The target is a pseudouridine synthase from a Gammaproteobacteria bacterium.

Target sequence: MSQIDHQHLIYNKPEGEICSRYDPKSRKTTFSVLPKLDNQRWISIGRLDINTSGLLLFTTDGTIANNWMHPSNGYEREYIVRTFGVFTTSIQKSMLDGIRLSDGIAKFKDISQIKDINNKWFKVTVEEGRNRFIRRMFEYHKIKVSRLIRIRYGDISLPKDLKKGRYKIVSGF

Starting minibinder sequence: SREQRIDDLEYLLFLIQNAIEMLREEYERRRRAGGGGANRRRMREIEREIRELTDDFNQALRALQAARAQ

Co-folded model of the target and the binder:
């Protein structure tokens, strides 16, 4: 038997939680809701901004965490985005071809509108996680993001029965 | 594809329902606690958000039912 068996979980992060282990402002952190561990510690795989919700992965295995987070591995992340503003085919093309942000050229891998729903909801795929990346892409075109929800990281999808604020232990990534 | 559209709509319904549930919980907490004008303003905002999300939910549900019937 292994002397240390690693544990893994997926979490449906609510808005308002921060992804750091410690907050000097004493805000609720994503780590506070996770099960207690003996002689191990949870490592978040990537992060979500305080106002972003959805899929967040945790592991006790630093090698797995490094692999998933390393930029050269280019894991896809997929989001559902609720917006306010005018979205046009010209804006879609701009987002796919590339926009100059303050930290360089940025583009979505894919963006599609979820049709038949008043044109407010989008599915967006990216291969990077720069700070506020999706929000800044929409803000460039004067479109406000009212909800941003991660639904997939790599081949791991948010289960449709995992409610906000809940986690599920999984066998691995 | 039809299967992908159905999956996307099912996801969206799930996400909207979660958002509405969280807003309802916040509304009830604020209603029970009471408070001044800032609290009442937030409660009115929550009511509006729930109405807007409920409209989105109903549109997504209709679209899902139509997609499944094809």
């Amino acid at each position: 038997m292994s002397q240390i068996d690693h544990q893994h979980l997926i979490y449906n992060k609510p808005e308002g939680e921060i992804c750091s282990r410690y907050d000097p402002k004493s805000r609720k952190t994503t780590f506070s809701v996770l099960p207690k561990l003996d002689n191990q510690r949870w490592i978040s795989i990537g992060r979500l901004d305080i106002n972003t919700s959805g899929l967040l992965l945790f592991t006790t295995d630093g090698t797995i965490a490094n692999n998933w987070m390393h930029p050269s591995n280019g894991y896809e992340r997929e989001y559902i985005v609720r917006t306010f503003g005018v979205f046009t085919t010209s804006i879609q093309k701009s987002m796919l071809d590339g926009i100059r942000l303050s930290d360089g050229i940025a583009k979505f891998k894919d963006i599609s509108q979820i049709k038949d729903i008043n044109n407010k909801w989008f599915k967006v795929t990216v291969e990077e996680g720069r700070n506020r990346f999706i929000r800044r892409m929409f803000e460039y075109h004067k479109i406000k993001v009212s909800r941003l929800i991660r639904i997939r990281y790599g081949d791991i999808s948010l289960p449709k029965d995992l409610k906000k604020g809940r986690y599920k232990i999984v066998s691995g990534f | 594809s039809r299967e992908q559209r159905i999956d996307d709509l099912e996801y969206l319904l799930f996400l909207i329902q979660n958002a509405i549930e969280m807003l309802r919980e916040e509304y009830e907490r604020r209603r029970r606690a009471g408070g001044g004008g800032a609290n009442r303003r937030r409660m009115r905002e929550i009511e509006r958000e729930i109405r807007e999300l409920t409209d989105d939910f109903n549109q997504a549900l209709r679209a899902l039912q139509a997609a499944r019937a094809q």

Every structure and outcome here is a computed prediction, and none is confirmed by experiment.

Round 1. Binder Q59, on helix 2, rests against target I117 and N118 and hydrogen-bonds to the N118 backbone. Would Q59H strengthen the binder's predicted grip on the target?

Result: No, predicted binding stays roughly where it is, and the starting design remains the incumbent, the best design so far. H59 keeps only the I117 contact, while binder R5 gains a hydrogen bond to the backbone of target K115. The link from position 59 to N118 seems dispensable.

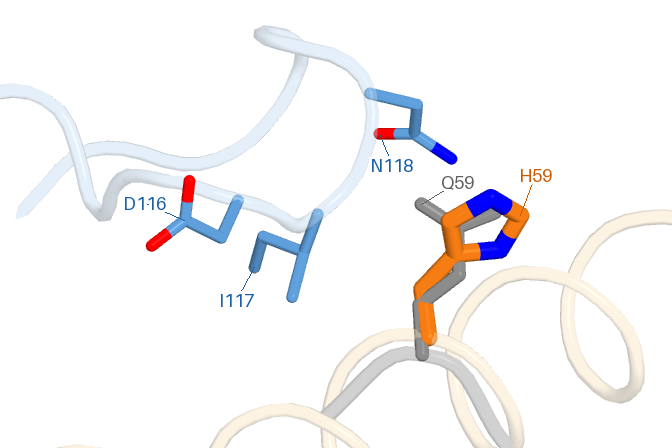
Q59H near target D116, I117 and N118, with the old side chain gray, the new one orange and target residues blue. These views use one predicted model apiece and draw its polar contacts as dashes; the text goes by what most predictions agree on, which may be fewer bonds.

Round 2. Binder E10, on helix 1, forms a salt bridge with target K160. Does E10R raise, lower or preserve predicted binding?

Result: It preserves it, and the incumbent stays. R10 has no lasting contact with the target. The lost bridge probably contributes little, as is common for charge pairs exposed to water.

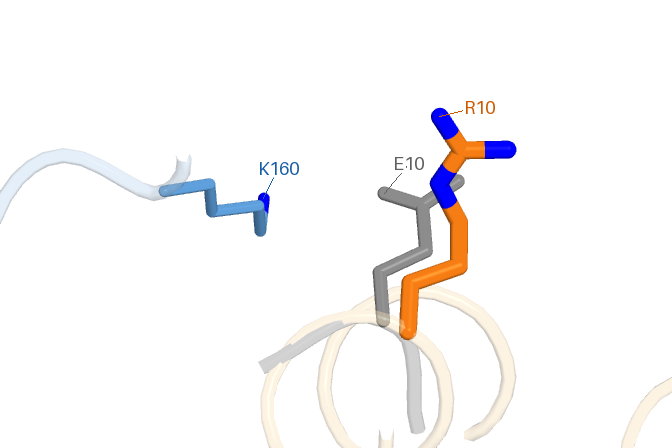
E10R beside target K160.

Round 3. Binder N18, on helix 1, lies against target K164. Is the N18Y variant expected to bind less or more avidly than the incumbent?

Result: Less avidly, by prediction, so the edit is dropped. Y18 touches target K163 and K164, but binder M22 loses K164, binder E49 loses its salt bridge to target R147, and binder Q59 no longer leans on target N118. A bulky ring here may unsettle the fit elsewhere.

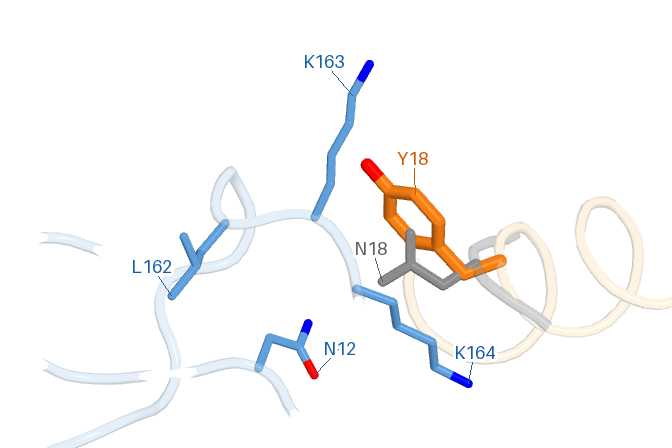
N18Y among target N12, L162, K163 and K164.

Round 4. Binder Q4, on helix 1, grazes target K123, and binder L53, on helix 2, sits against target R82 and W121. True or false: the Q4S+L53M variant is predicted to bind less tightly than the incumbent?

Result: False; modelled binding is roughly equal, and neither edit is kept. S4 has no stable partner, M53 keeps the leucine's contacts, and binder Y11 no longer rests on target L158. Methionine appears to be an adequate hydrophobic substitute.

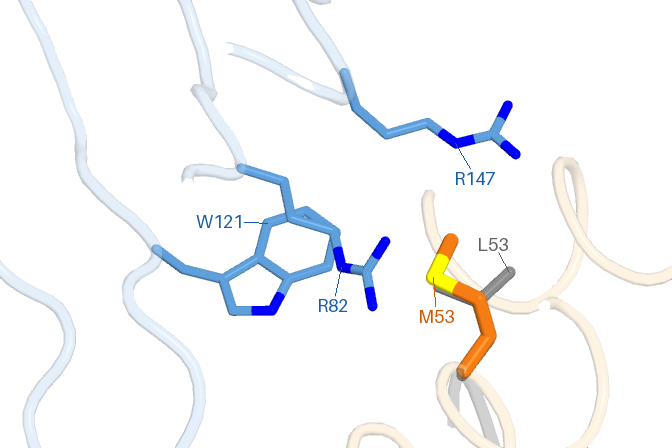
L53M with target R82, W121 and R147.

Round 5. Binder L12, on helix 1, nestles against target I114 and W121, while binder Q59 meets target I117 and N118. Would L12K+Q59F strengthen the modelled grip?

Result: No, it greatly weakens the predicted grip, and both edits are discarded. K12 keeps W121 but gives up I114 and forms a salt bridge with target D116, which binder R5 loses. F59 touches I117 and N118 without the backbone hydrogen bond. Placing a charge on a hydrophobic patch is the likeliest cost, though the edits are not tested separately.

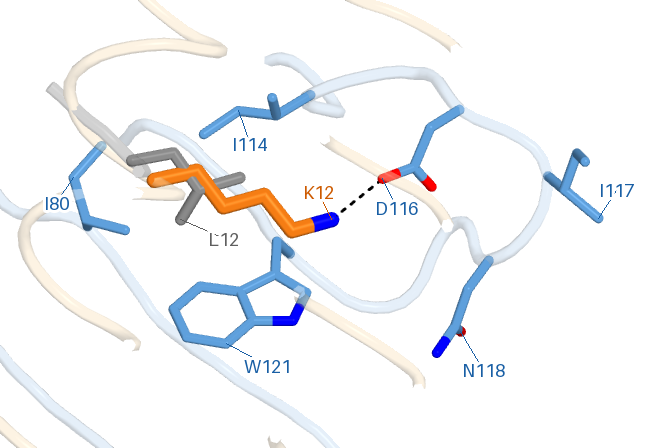
L12K among target I80, I114, D116, I117, N118 and W121.

Round 6. Binder E10 pairs with the positive charge of target K160. Does E10W raise, lower or preserve computed binding?

Result: It preserves it, leaving the incumbent in place. The tryptophan finds no steady hold on the target. Since both arginine and a large aromatic are tolerated, position 10 probably lies at the margin of the interface.

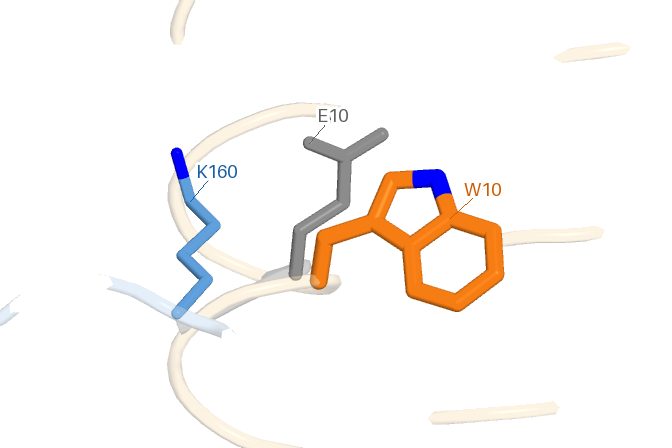
E10W beside target K160.

Round 7. Binder N18 contacts target K164, and binder A60, on helix 2, just brushes target I117. Is the N18R+A60T variant predicted to bind less or more avidly than the incumbent?

Result: Less avidly, in the model, so the pair is set aside. R18 lies against the similarly charged target K163, and T60 skims target K115. Among other losses, binder D7 gives up its salt bridge to target K160. Repulsion from this lysine-rich loop is a plausible cause, although A60T may contribute.

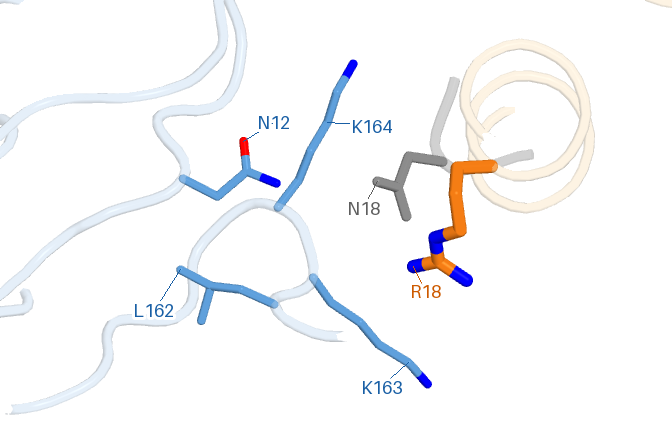
N18R among target N12, L162, K163 and K164.

Round 8. Binder M22, on helix 1, leans on target K164. True or false: the M22E variant is expected to bind less tightly than the incumbent?

Result: False; predicted binding is about equal, and M22 stays. E22 touches target P14 and K164, forms a salt bridge with target R147 and hydrogen-bonds to the backbone of target E15. These gains may be offset by the nearby negative charge of E15 and the cost of stripping water from a carboxylate.

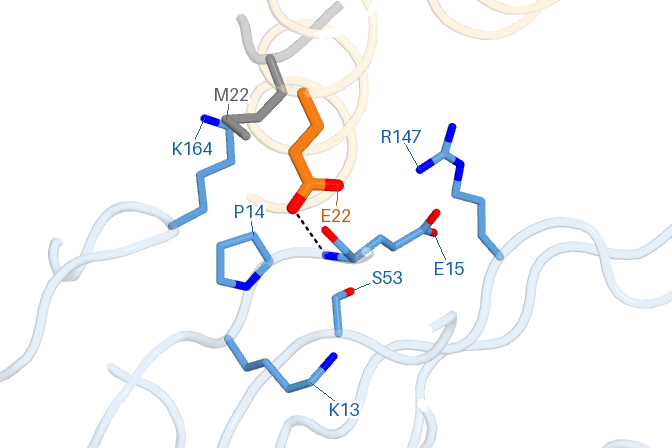
M22E with target K13, P14, E15, S53, R147 and K164.

Round 9. Binder Y11, on helix 1, lies across target I151, L158 and K160 and hydrogen-bonds to the L158 backbone. Binder D56, on helix 2, forms a salt bridge with target R82 and hydrogen bonds with target N118 and W121. Would Y11F+D56Y strengthen the predicted grip?

Result: No, the modelled grip is far weaker, and the incumbent stands. F11 keeps its neighbors but lacks the hydroxyl for the backbone bond. Y56 presses against target R82, K120 and W121 with none of the aspartate's polar bonds. Replacing that compact polar group with a ring may be the main cost, but Y11F could share the blame.

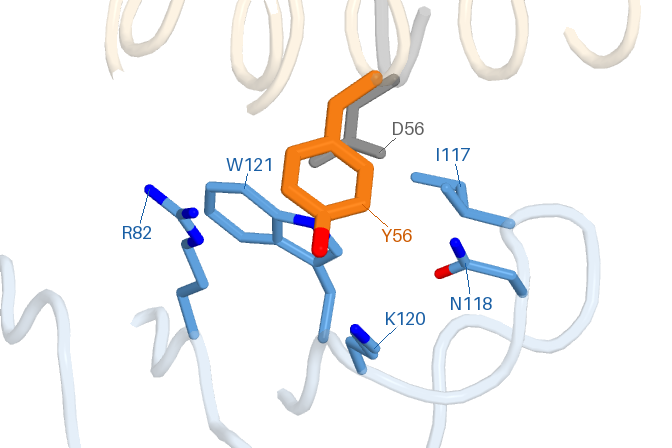
D56Y among target R82, I117, N118, K120 and W121.

Round 10. On helix 1, binder D7 forms a salt bridge with target K160, and binder E21 only skims target K163. Does D7E+E21M raise, lower or preserve predicted binding?

Result: It preserves it, and neither edit is carried forward. E7 merely brushes K160, and M21 makes no persistent contact. Like the bridge from binder E10, the one from D7 seems to matter little.

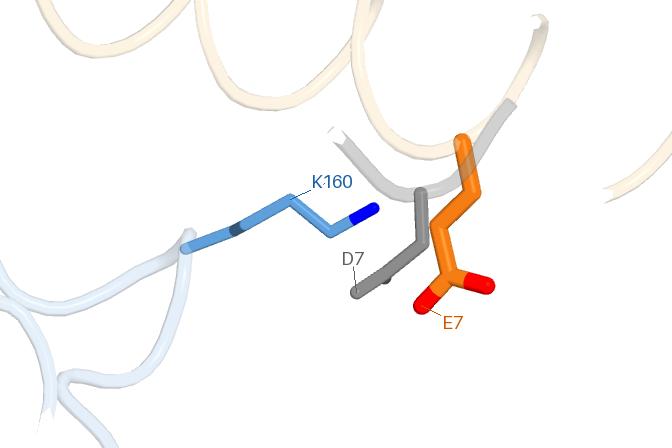
D7E beside target K160.

Round 11. Binder F14, on helix 1, covers target K160 and L162, while binder D56 bonds with target R82, N118 and W121. Is the F14N+D56N variant expected to bind less or more avidly than the incumbent?

Result: About equally avidly, by prediction, so the incumbent is unchanged. N14 touches K160 and hydrogen-bonds to its backbone. N56 meets target I117 and hydrogen-bonds to target N119 and W121, while binder E49 takes up a salt bridge with R82. This suggests that small size and hydrogen bonding matter more than charge at position 56.

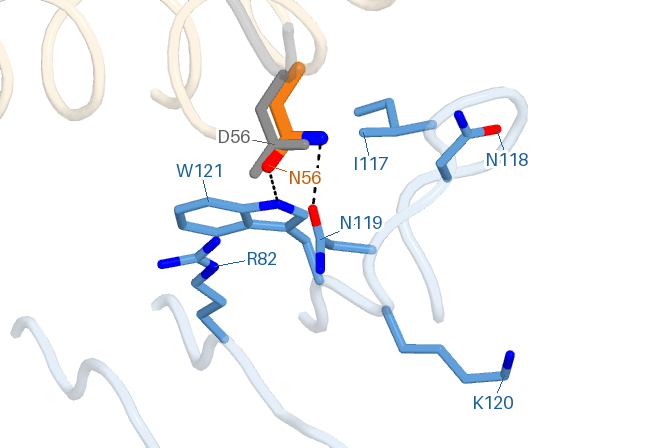
D56N among target R82, I117, N118, N119, K120 and W121.

Round 12. Binder L15, on helix 1, sits against I80, I149 and I151 on the target's strands. True or false: the L15V variant is predicted to bind less tightly than the incumbent?

Result: False; it is predicted to bind more tightly and becomes the incumbent. V15 keeps I80 and I149 but no longer reaches I151. Elsewhere, binder E25 gains a salt bridge with target K164, and binder Q59 stops resting on target N118. A smaller hydrophobic side chain may let the helix settle better onto the strands, though the contacts alone do not establish this.

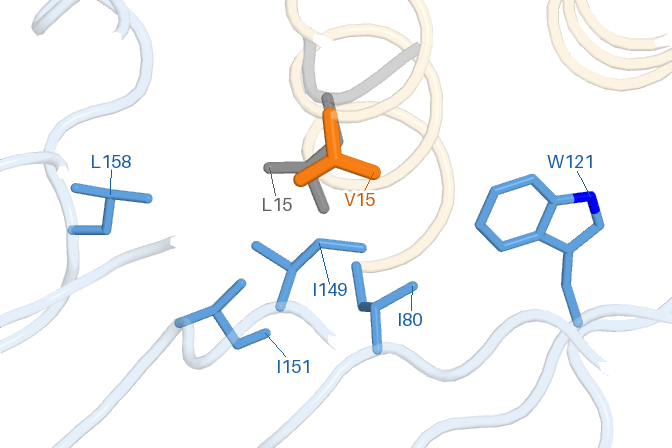
L15V with target I80, W121, I149, I151 and L158.

Round 13. In the new incumbent, binder Y11 still contacts target I151, L158 and K160 and bonds to the L158 backbone, while binder N18 only grazes target N12, K163 and K164. Would Y11M+N18Q strengthen the computed grip?

Result: Yes, it strengthens predicted binding, and both edits join L15V in the incumbent. M11 loses the hydrogen bond but keeps the tyrosine's neighbors and adds target I80. Q18 lies along K163 and K164 and hydrogen-bonds to the K164 backbone, while binder E25 loses its bridge to that lysine. Flexible methionine may fit the hydrophobic patch better, and glutamine's extra length may bring its amide within reach of the loop. Neither edit can be credited alone.

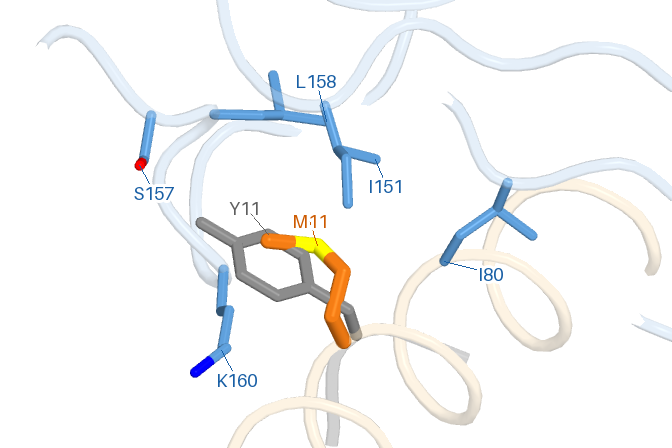
Y11M with target I80, I151, S157, L158 and K160.

Round 14. Binder D7 still forms its salt bridge with target K160. Does D7N raise, lower or preserve modelled binding?

Result: It preserves it, and the incumbent keeps D7. The neutral N7 hydrogen-bonds to K160 instead, again suggesting that a charge pair with this lysine is optional.

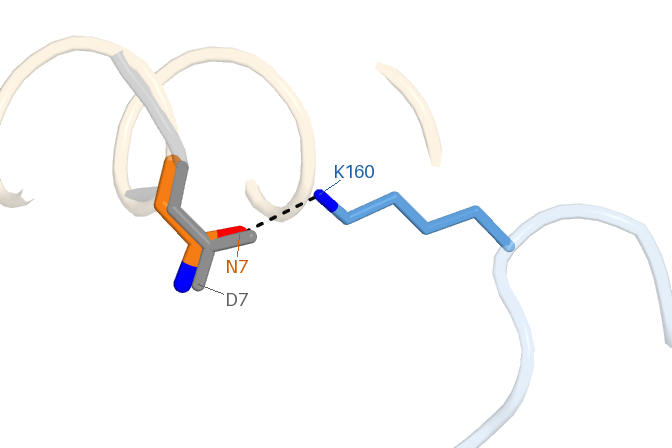
D7N beside target K160.

Round 15. Binder M22 rests against target K164. Is the M22F variant predicted to bind less or more avidly than the incumbent?

Result: About equally avidly, in the model, so the edit is not adopted. F22 keeps K164 and adds target P14, and binder L53 gains contact with target R147. As with M22E, extra contacts bring no clear benefit, so this position appears permissive.

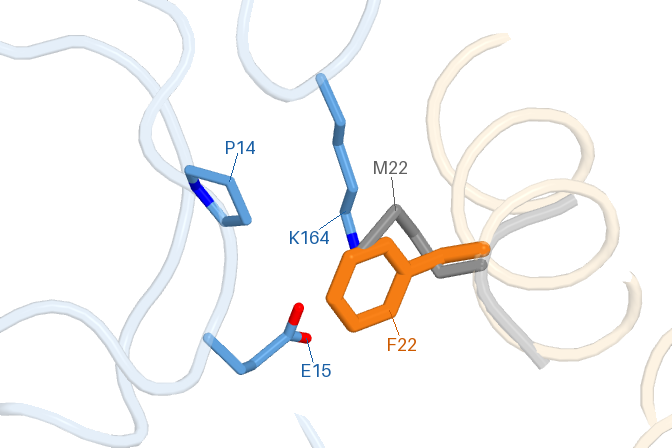
M22F near target P14, E15 and K164.

Round 16. Binder Q18 touches target K163 and K164 and bonds to the K164 backbone, while binder E52, on helix 2, forms a salt bridge with target R82. True or false: the Q18F+E52F variant is expected to bind less tightly than the incumbent?

Result: True, it is predicted to bind far less tightly, and both edits are dropped. F18 lies against target P14, S53 and K164 without the hydrogen bond, and F52 hardly reaches R82. Binder M11 also loses target L158. Removing the polar bonds probably hurts, and the outcome echoes the ring in N18Y, but each edit's share is unknown.

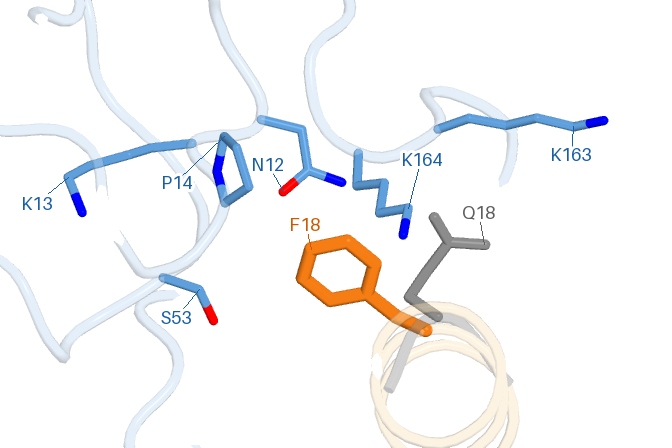
Q18F among target N12, K13, P14, S53, K163 and K164.

Round 17. On helix 1, binder L12 fits against target I114 and W121, and binder L23 lightly touches target R147. Would L12Q+L23E strengthen the predicted grip?

Result: No, it sharply weakens the modelled grip, and the incumbent is retained. The binder sits differently on the target, with Q12 against target D116 instead of I114 and W121, and E23 without a steady partner. Together with round 5, this suggests that L12 is a hydrophobic anchor, although both rounds include a second edit.

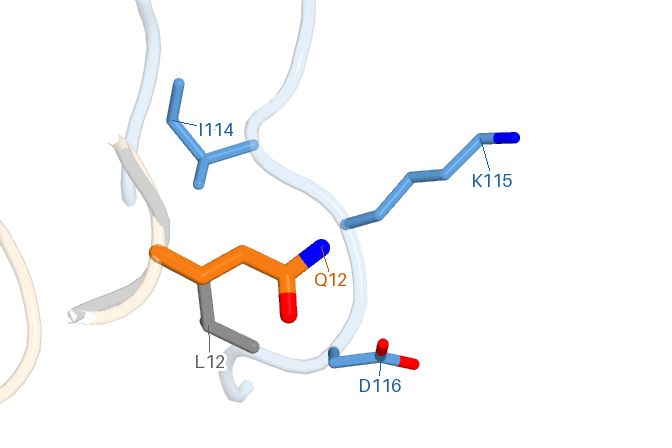
L12Q near target I114, K115 and D116, with the old binder superimposed on the variant's pose.

The best design overall carries Y11M+L15V+N18Q and is predicted to bind far better than the starting design.

Final sequence: SREQRIDDLEMLLFVIQQAIEMLREEYERRRRAGGGGANRRRMREIEREIRELTDDFNQALRALQAARAQ

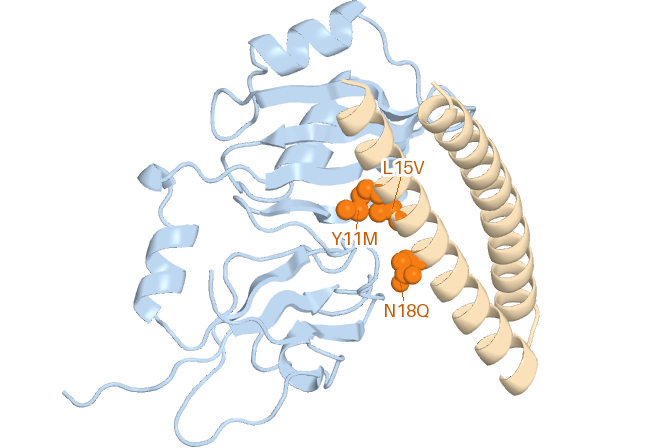
The whole final complex, with the target pale blue, the binder pale orange and the side chains that differ from the start as orange spheres.

Against this target, the predictions favor a hydrophobic stripe along binder helix 1. Binder M11 and V15 together cover target I80, I149, I151 and L158, while binder L12 and I16 meet target W121, with L12 also reaching I114. Valine is preferred to leucine at position 15, the only gain traced to a single edit. Flexible methionine at 11 is favored in combination with glutamine at 18, whose amide reaches the backbone of target K164.

On helix 2, the predictions favor a compact hydrogen-bonding residue, aspartate or asparagine, at position 56 beside target W121, and accept leucine or methionine at 53. Binder E52 seems worth keeping opposite target R82, though it is never edited alone. Binder positions 7, 10, 22 and 59 each tolerate substitution without a predicted gain.

The predictions argue against an aromatic ring at binder position 18. On the less certain evidence of paired edits, they also disfavor arginine at 18, a charged or polar side chain at 12, and rings in place of the acids at 52 and 56.